The target is a putative quinol monooxygenase from Desulfovibrionaceae.

Target sequence: MTKESKETTGTLPSRRFSSLAGACILLTALHGTPAAKAADAPEPARATTVRIAQLDIKPEFLEAFTAAVKEGMETALRVEPGVLAIYAVADRQNPAKLTFFEMYVDDDAYERHRNTPHFQKYFHTTKHMIARRLLLEAVPVELRDKHVVNSGLAGK

Starting minibinder sequence: MTFEEVREEVEKLFAKIEENIPTPKKQDYMNQVLELADIVLEYSDTDLADEALALYQEISETFAKFVNNDEDYQ

All structures and outcomes here are computational predictions, judged at the interface and not measured.

The first design makes four edits to the starting binder, our initial reference: p.Gln57Pro, p.Ile59Val and p.Ala64Lys in helix 3, and p.Glu71Trp in the tail. Binder Gln57 grazes target Val79, Ile59 grazes target Pro117, Ala64 rests on target Asn115, and Glu71 has no steady partner. This version is predicted to bind much more loosely. It has no reliable placement on the target. Proline may disrupt helix 3, but no edit is tested alone.

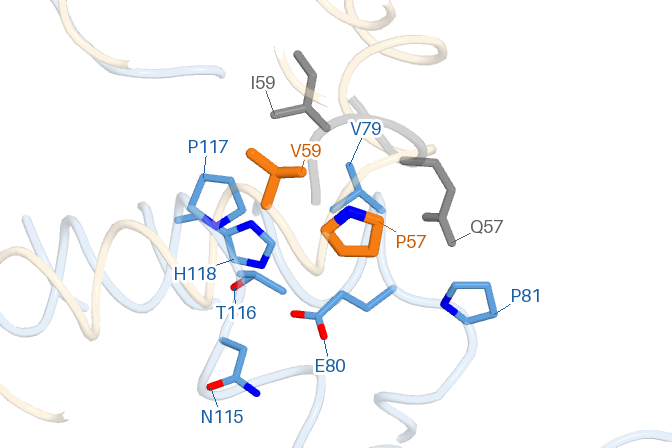
Edits p.Gln57Pro and p.Ile59Val overlaid on the reference pose, with old side chains in gray, new ones in orange, and target residues including Val79 and Pro117 in blue. These views use one predicted model apiece and draw its polar contacts as dashes; a bond that most other predictions lack is treated as absent in the text.

Next is p.Ser44Leu in helix 2, where the serine only brushes target Arg78. Carrying this edit, the binder is expected to attach much more firmly. Leucine lies against that arginine, and the binder shifts so that its Gln74 meets target Leu135. The larger nonpolar side chain probably covers the hydrocarbon stretch of the arginine better than serine can. This becomes the reference.

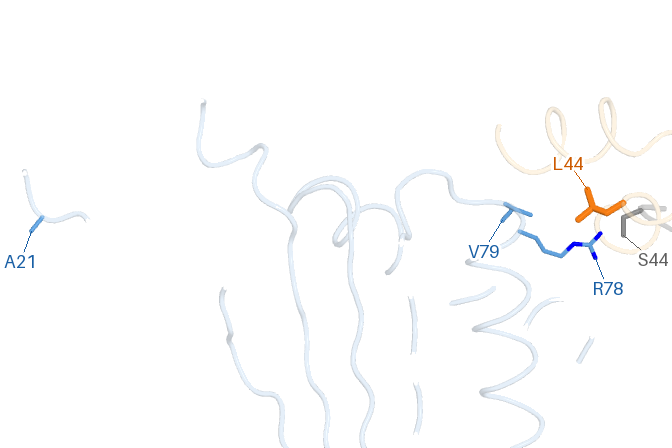
Edit p.Ser44Leu beside target Arg78 and Val79.

On that background come p.Pro22Gly, at a loop position with no lasting target contact, and p.Leu34Pro, at a helix 2 leucine resting on target Pro117. The pair likely makes a tighter binder. In a shifted pose, the new proline reaches target Pro117 and Lys121, and binder Val33 also meets Pro117. Binder Tyr56 loses its packing on target Pro117 and its hydrogen bond to the target His118 backbone, while binder Gln74 leaves target Leu135. Reseating helix 2 may explain the gain, though the loop edit could contribute. Both edits carry forward.

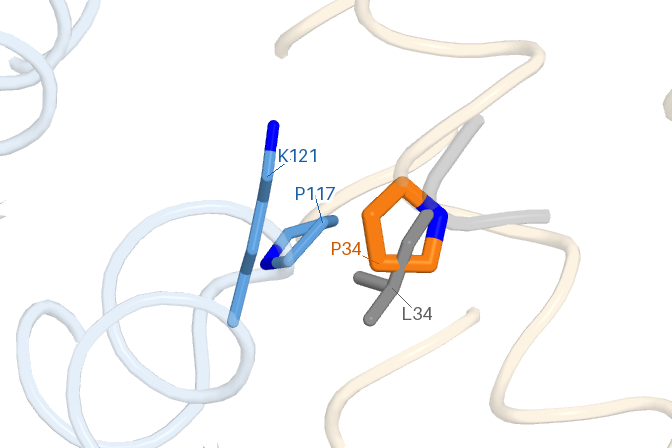
Edit p.Leu34Pro near target Pro117 and Lys121, with the old binder overlaid on the new pose.

The edit p.Phe63Ile replaces a helix 3 ring that lies across target Asn115, Thr116, Pro117 and Gln120. The prediction is much looser binding. Isoleucine keeps the other partners but misses target Gln120, and the binder moves. Its Tyr56 recovers the lost contacts, but its Pro34 leaves target Pro117 and its Gln57 loses a hydrogen bond to the target Val79 backbone. A compact, branched side chain seems a poor substitute for the broad ring.

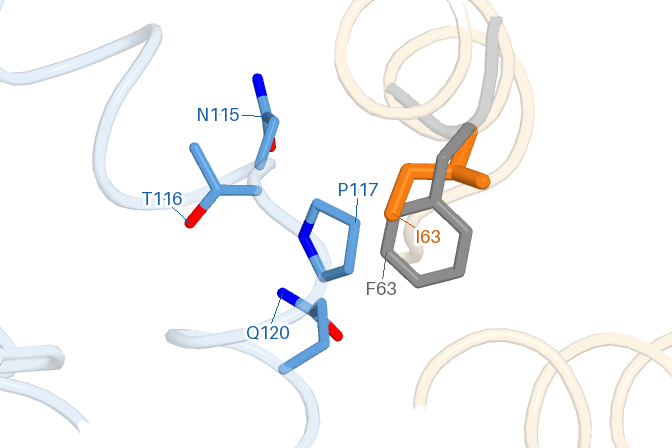
Edit p.Phe63Ile by target Asn115, Thr116, Pro117 and Gln120, with the old binder overlaid on the new pose.

One position along, p.Ala64Ser changes a residue that only skims target Asn115 in this reference. With serine, the binder is expected to attach about as firmly. Serine sits more fully against that asparagine, and in the shifted pose binder Glu71 forms a salt bridge with target Lys127. The added contacts bring no clear benefit, so alanine stays.

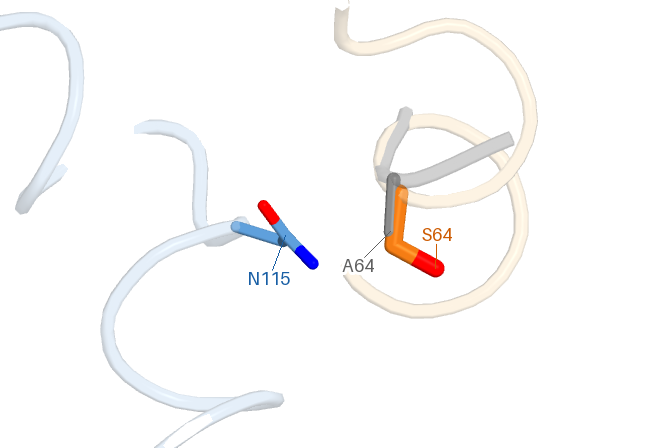
Edit p.Ala64Ser next to target Asn115.

The next design combines p.Gln27Glu, p.Pro34Ile and p.Asp38Tyr in helix 2 with p.Glu71Asp in the tail. Binder Gln27 and Glu71 have no steady partners, and Pro34 touches target Pro117 and Lys121. Binder Asp38 forms a salt bridge with target Lys121 but sits near the target's own negatively charged Glu71. Together these edits likely give a tighter binder.

Binder Tyr38 hydrogen bonds to target Glu71 and packs against it, His118 and Lys121. Binder Ile34 keeps the proline's partners, Asp71 grazes target Phe123, and Glu27 remains unengaged. As the pose shifts, binder Leu44 gains a backbone hydrogen bond with target Arg78, and binder Tyr56 regains target Pro117 and the His118 backbone, although binder Val33 loses its contact. Trading charge repulsion for a ring that both packs and hydrogen bonds is a plausible reason, but the edits are not separated here. All four enter the reference.

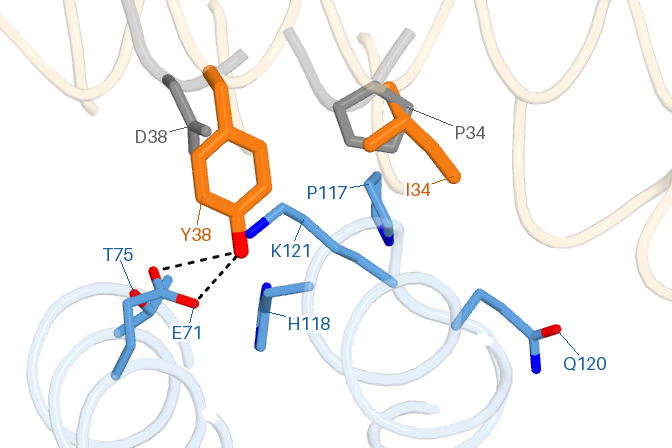
Edits p.Asp38Tyr and p.Pro34Ile among target Glu71, Pro117, His118 and Lys121.

Further along helix 2, p.Leu41Val and p.Leu44Lys replace the leucines resting on target Thr75 and Arg78, respectively. This design is modelled as binding far more loosely. Valine still meets target Thr75, and lysine lies against target Glu74 and Arg78, but the backbone hydrogen bond to Arg78 is gone and binder Ser60 leaves target Pro117. A positive charge beside arginine is a likely problem, and the shorter valine may add to it.

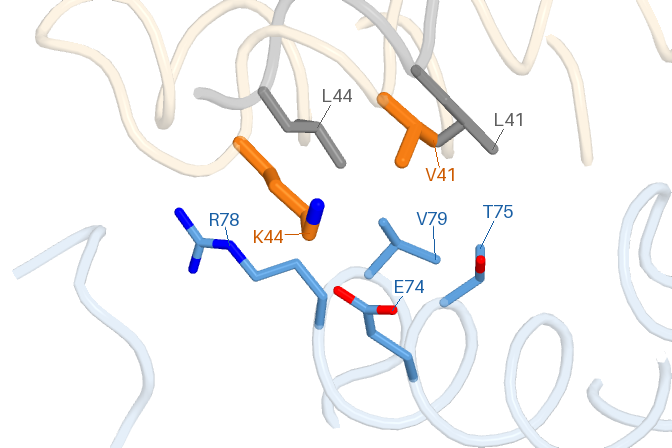
Edits p.Leu44Lys and p.Leu41Val with target Glu74, Thr75, Arg78 and Val79.

Now take p.Phe63Gln with p.Gln74Val. The phenylalanine covers target Asn115, Thr116, Pro117 and Gln120, while the binder's terminal glutamine just reaches target Leu135. Carrying both, the binder is predicted to attach less firmly. Binder Gln63 hydrogen bonds to the target Asn115 backbone but packs only against Pro117. The valine finds target Ala53 and Phe100, with a backbone hydrogen bond to target Tyr122. Meanwhile binder Leu44 and Gln57 lose their hydrogen bonds. The new contacts apparently cannot make up for the missing ring and the changed pose.

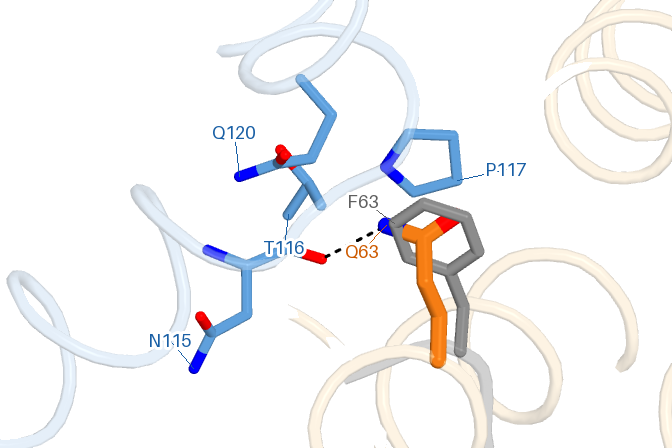
Edit p.Phe63Gln facing target Asn115, Thr116, Pro117 and Gln120.

Two tyrosines change in p.Tyr38Gln and p.Tyr73Asn. The first engages target Glu71, His118 and Lys121, and the second, in the tail, lies on target Arg114 and Leu135. The binder is likely neither tighter nor looser for it. Glutamine keeps only target Lys121, and asparagine moves to target Phe123. The contacts do not explain why these losses cost so little, which is a reason not to credit binder Tyr38 alone for the earlier gain. The reference keeps both tyrosines.

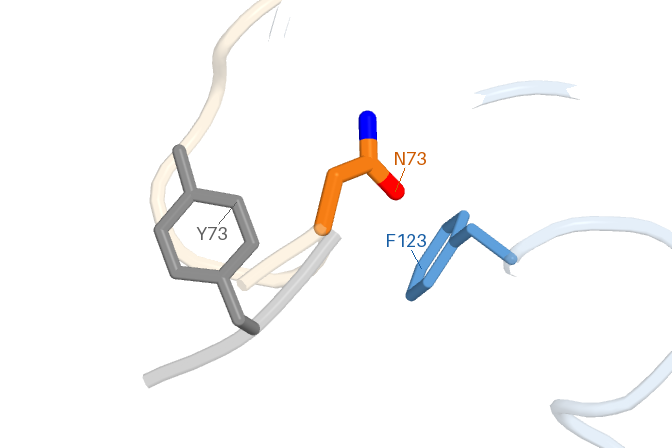
Edit p.Tyr73Asn near target Phe123, with the old binder overlaid on the new pose.

Another design groups p.Leu44Asp, p.Tyr56Thr, p.Gln57Trp and p.Phe63Ile. The leucine holds target Arg78. In helix 3, the tyrosine lies on target Val79, Pro117 and His118 and hydrogen bonds to that histidine, the glutamine bonds to the target Val79 backbone, and the phenylalanine covers the patch around target Pro117. Computed binding is much looser, and no dependable bound arrangement emerges. Since p.Phe63Ile alone is very costly on an earlier reference, it probably contributes, but the other edits' shares are unknown.

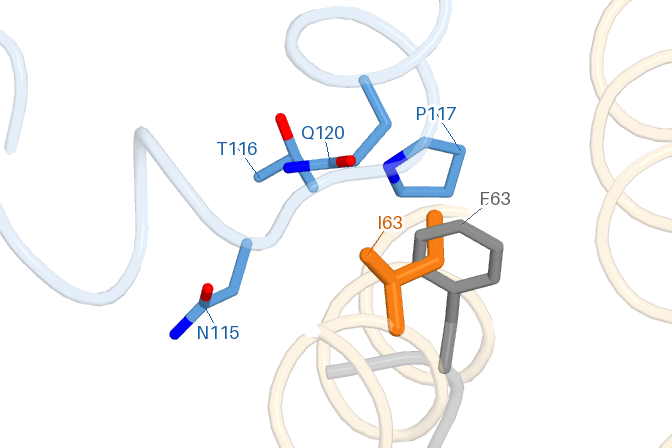
Edit p.Phe63Ile overlaid on the reference pose, by target Asn115, Thr116, Pro117 and Gln120.

At the binder's C terminus, p.Gln74Ile replaces a residue in glancing contact with target Leu135. The binder is expected to attach with about equal firmness. Isoleucine merely brushes target Arg133 and Leu135, probably burying too little surface for its greasiness to matter. The edit is not kept.

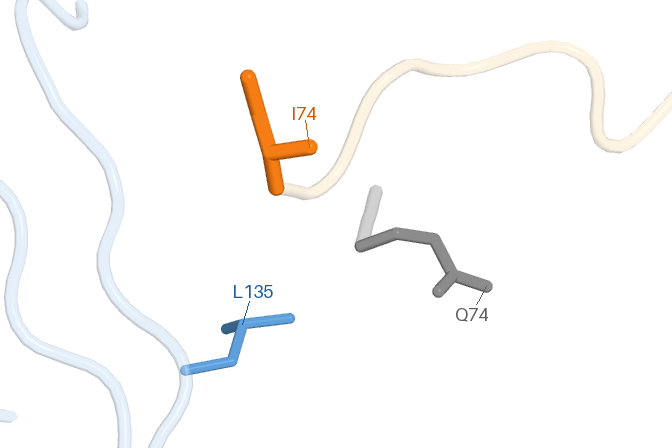
Edit p.Gln74Ile beside target Leu135.

Just past helix 3, p.Val67Gln changes a valine nestled against target Asn115 and Gln120. This likely makes a looser binder. Glutamine hardly engages either partner, and binder Leu44 and Gln57 lose their hydrogen bonds to the target, although binder Ile59 picks up target Pro117. Even beside polar target residues, a compact nonpolar side chain seems to fit better than a long, flexible amide.

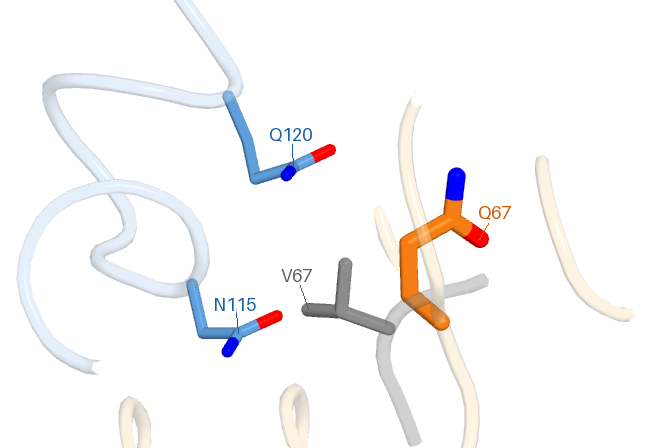
Edit p.Val67Gln with target Asn115 and Gln120.

Back in helix 3, p.Gln57Leu and p.Phe63Leu replace the glutamine bonded to the target Val79 backbone and the ring spanning target Asn115, Thr116, Pro117 and Gln120. The prediction is looser binding. Binder Leu57, whose side chain cannot hydrogen bond, only grazes target Val79, and Leu63 retains just target Pro117. Nonpolar character alone appears insufficient at binder position 63, though the lost hydrogen bond may also matter.

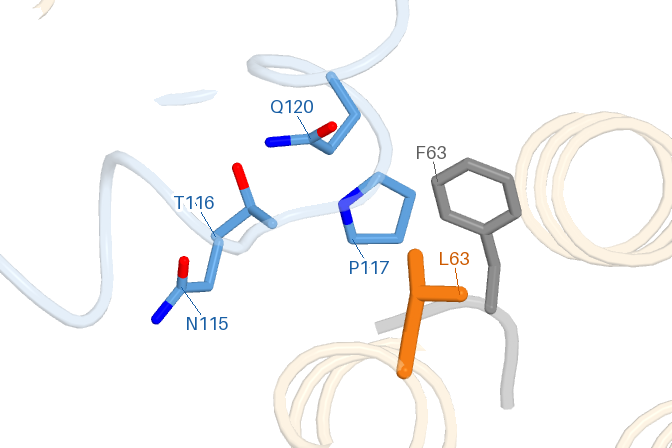
Edit p.Phe63Leu opposite target Asn115, Thr116, Pro117 and Gln120.

The pair p.Tyr56Ile and p.Phe63Met alters that same phenylalanine and the tyrosine seated on target Val79, Pro117 and His118. Carrying these, the binder is predicted to attach far less firmly. Methionine preserves much of the ring's reach, missing only target Asn115. Isoleucine keeps just target Val79, with no hydrogen bonds to target His118. That pattern suggests losing the tyrosine is expensive, although neither edit is isolated.

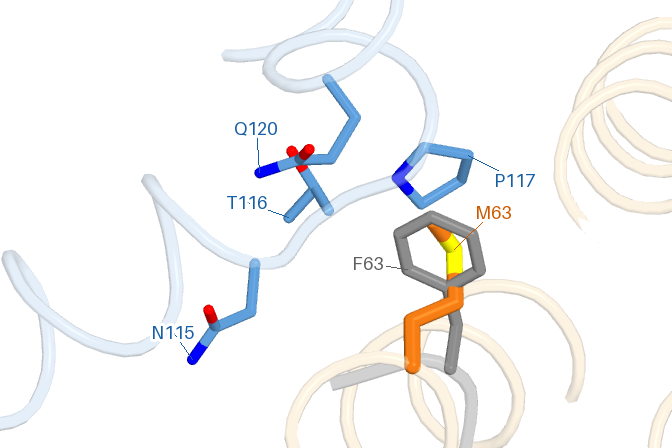
Edit p.Phe63Met alongside target Asn115, Thr116, Pro117 and Gln120.

The edit p.Ala64Ser comes up again, now in a reference whose alanine sits squarely on target Asn115. It likely leaves the binder neither tighter nor looser. The pose shifts, but serine keeps the same partner, so either small side chain appears to fit. Alanine is retained.

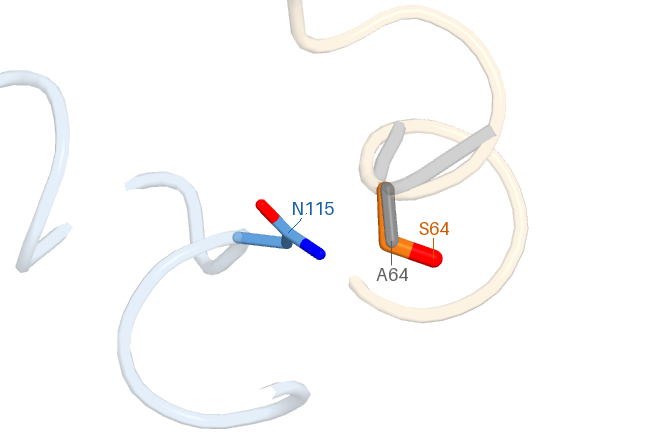
Edit p.Ala64Ser and neighbouring target Asn115.

In the tail, p.Asn69Arg replaces an asparagine that hydrogen bonds to target Asn115. This design is modelled as binding much like the reference. Arginine instead forms a salt bridge with target Glu111, while binder Ala37 loses touch with target Pro117. One polar interaction seems to stand in for another, and the reference is unchanged.

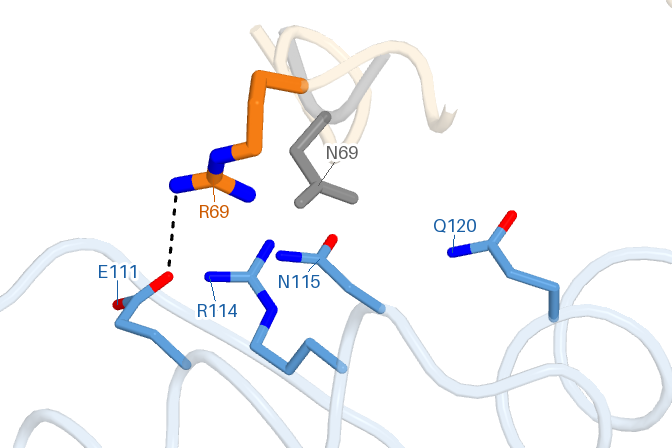
Edit p.Asn69Arg among target Glu111, Arg114, Asn115 and Gln120.

With p.Tyr56Glu and p.Phe63Ser, the residues changed are the helix 3 tyrosine bonded to target His118 and the phenylalanine that shares target Pro117 with it. These edits likely make a much looser binder. Glutamate touches only target Val79, and serine scarcely reaches target Asn115. The binder shifts, its Leu44 loses the backbone hydrogen bond, and its Val67 leaves target Asn115. A charged side chain and a small polar one presumably cannot cover the surface the rings do.

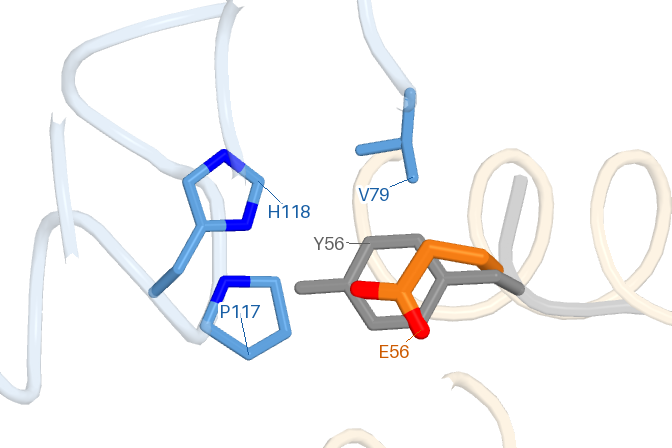
Edit p.Tyr56Glu by target Val79, Pro117 and His118, with the old binder overlaid on the new pose.

The top-ranked design is the sixth, predicted to bind much more tightly than the start. Relative to the starting binder, it carries p.Pro22Gly, p.Gln27Glu, p.Leu34Ile, p.Asp38Tyr, p.Ser44Leu and p.Glu71Asp.

Final sequence: MTFEEVREEVEKLFAKIEENIGTPKKEDYMNQVIELAYIVLEYLDTDLADEALALYQEISETFAKFVNNDDDYQ

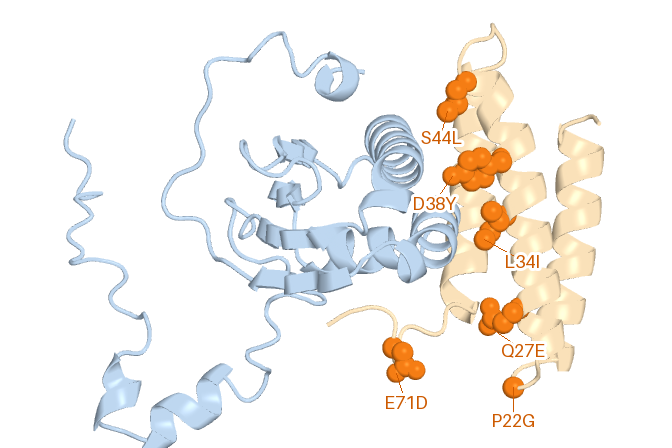
The whole final complex, with the target in pale blue, the binder in pale orange and side chains that differ from the start as orange spheres.

For this target, the predictions favor two aromatic residues on binder helix 3. Phe63 spreads over target Asn115, Thr116, Pro117 and Gln120, while Tyr56 packs on target Val79, Pro117 and His118 and hydrogen bonds to the histidine. The case for the tyrosine is less direct, because it only changes alongside the phenylalanine. The predictions also favor leucine at binder position 44 against target Arg78, and a compact nonpolar residue at binder position 67 against target Asn115 and Gln120.

Around that core, the favored binder has nonpolar residues at 34 and 41, a glutamine at 57 that reaches the target backbone, and a small residue at 64. At its position 38, the leading designs have an uncharged tyrosine or glutamine. Binder positions 69, 73 and 74 look tolerant.

The predictions argue against replacing the helix 3 aromatics with aliphatic or polar residues, and against serine at binder position 44 or glutamine at 67. Charge at binder position 44 and proline within helix 3 also look risky, though both appear only together with other edits.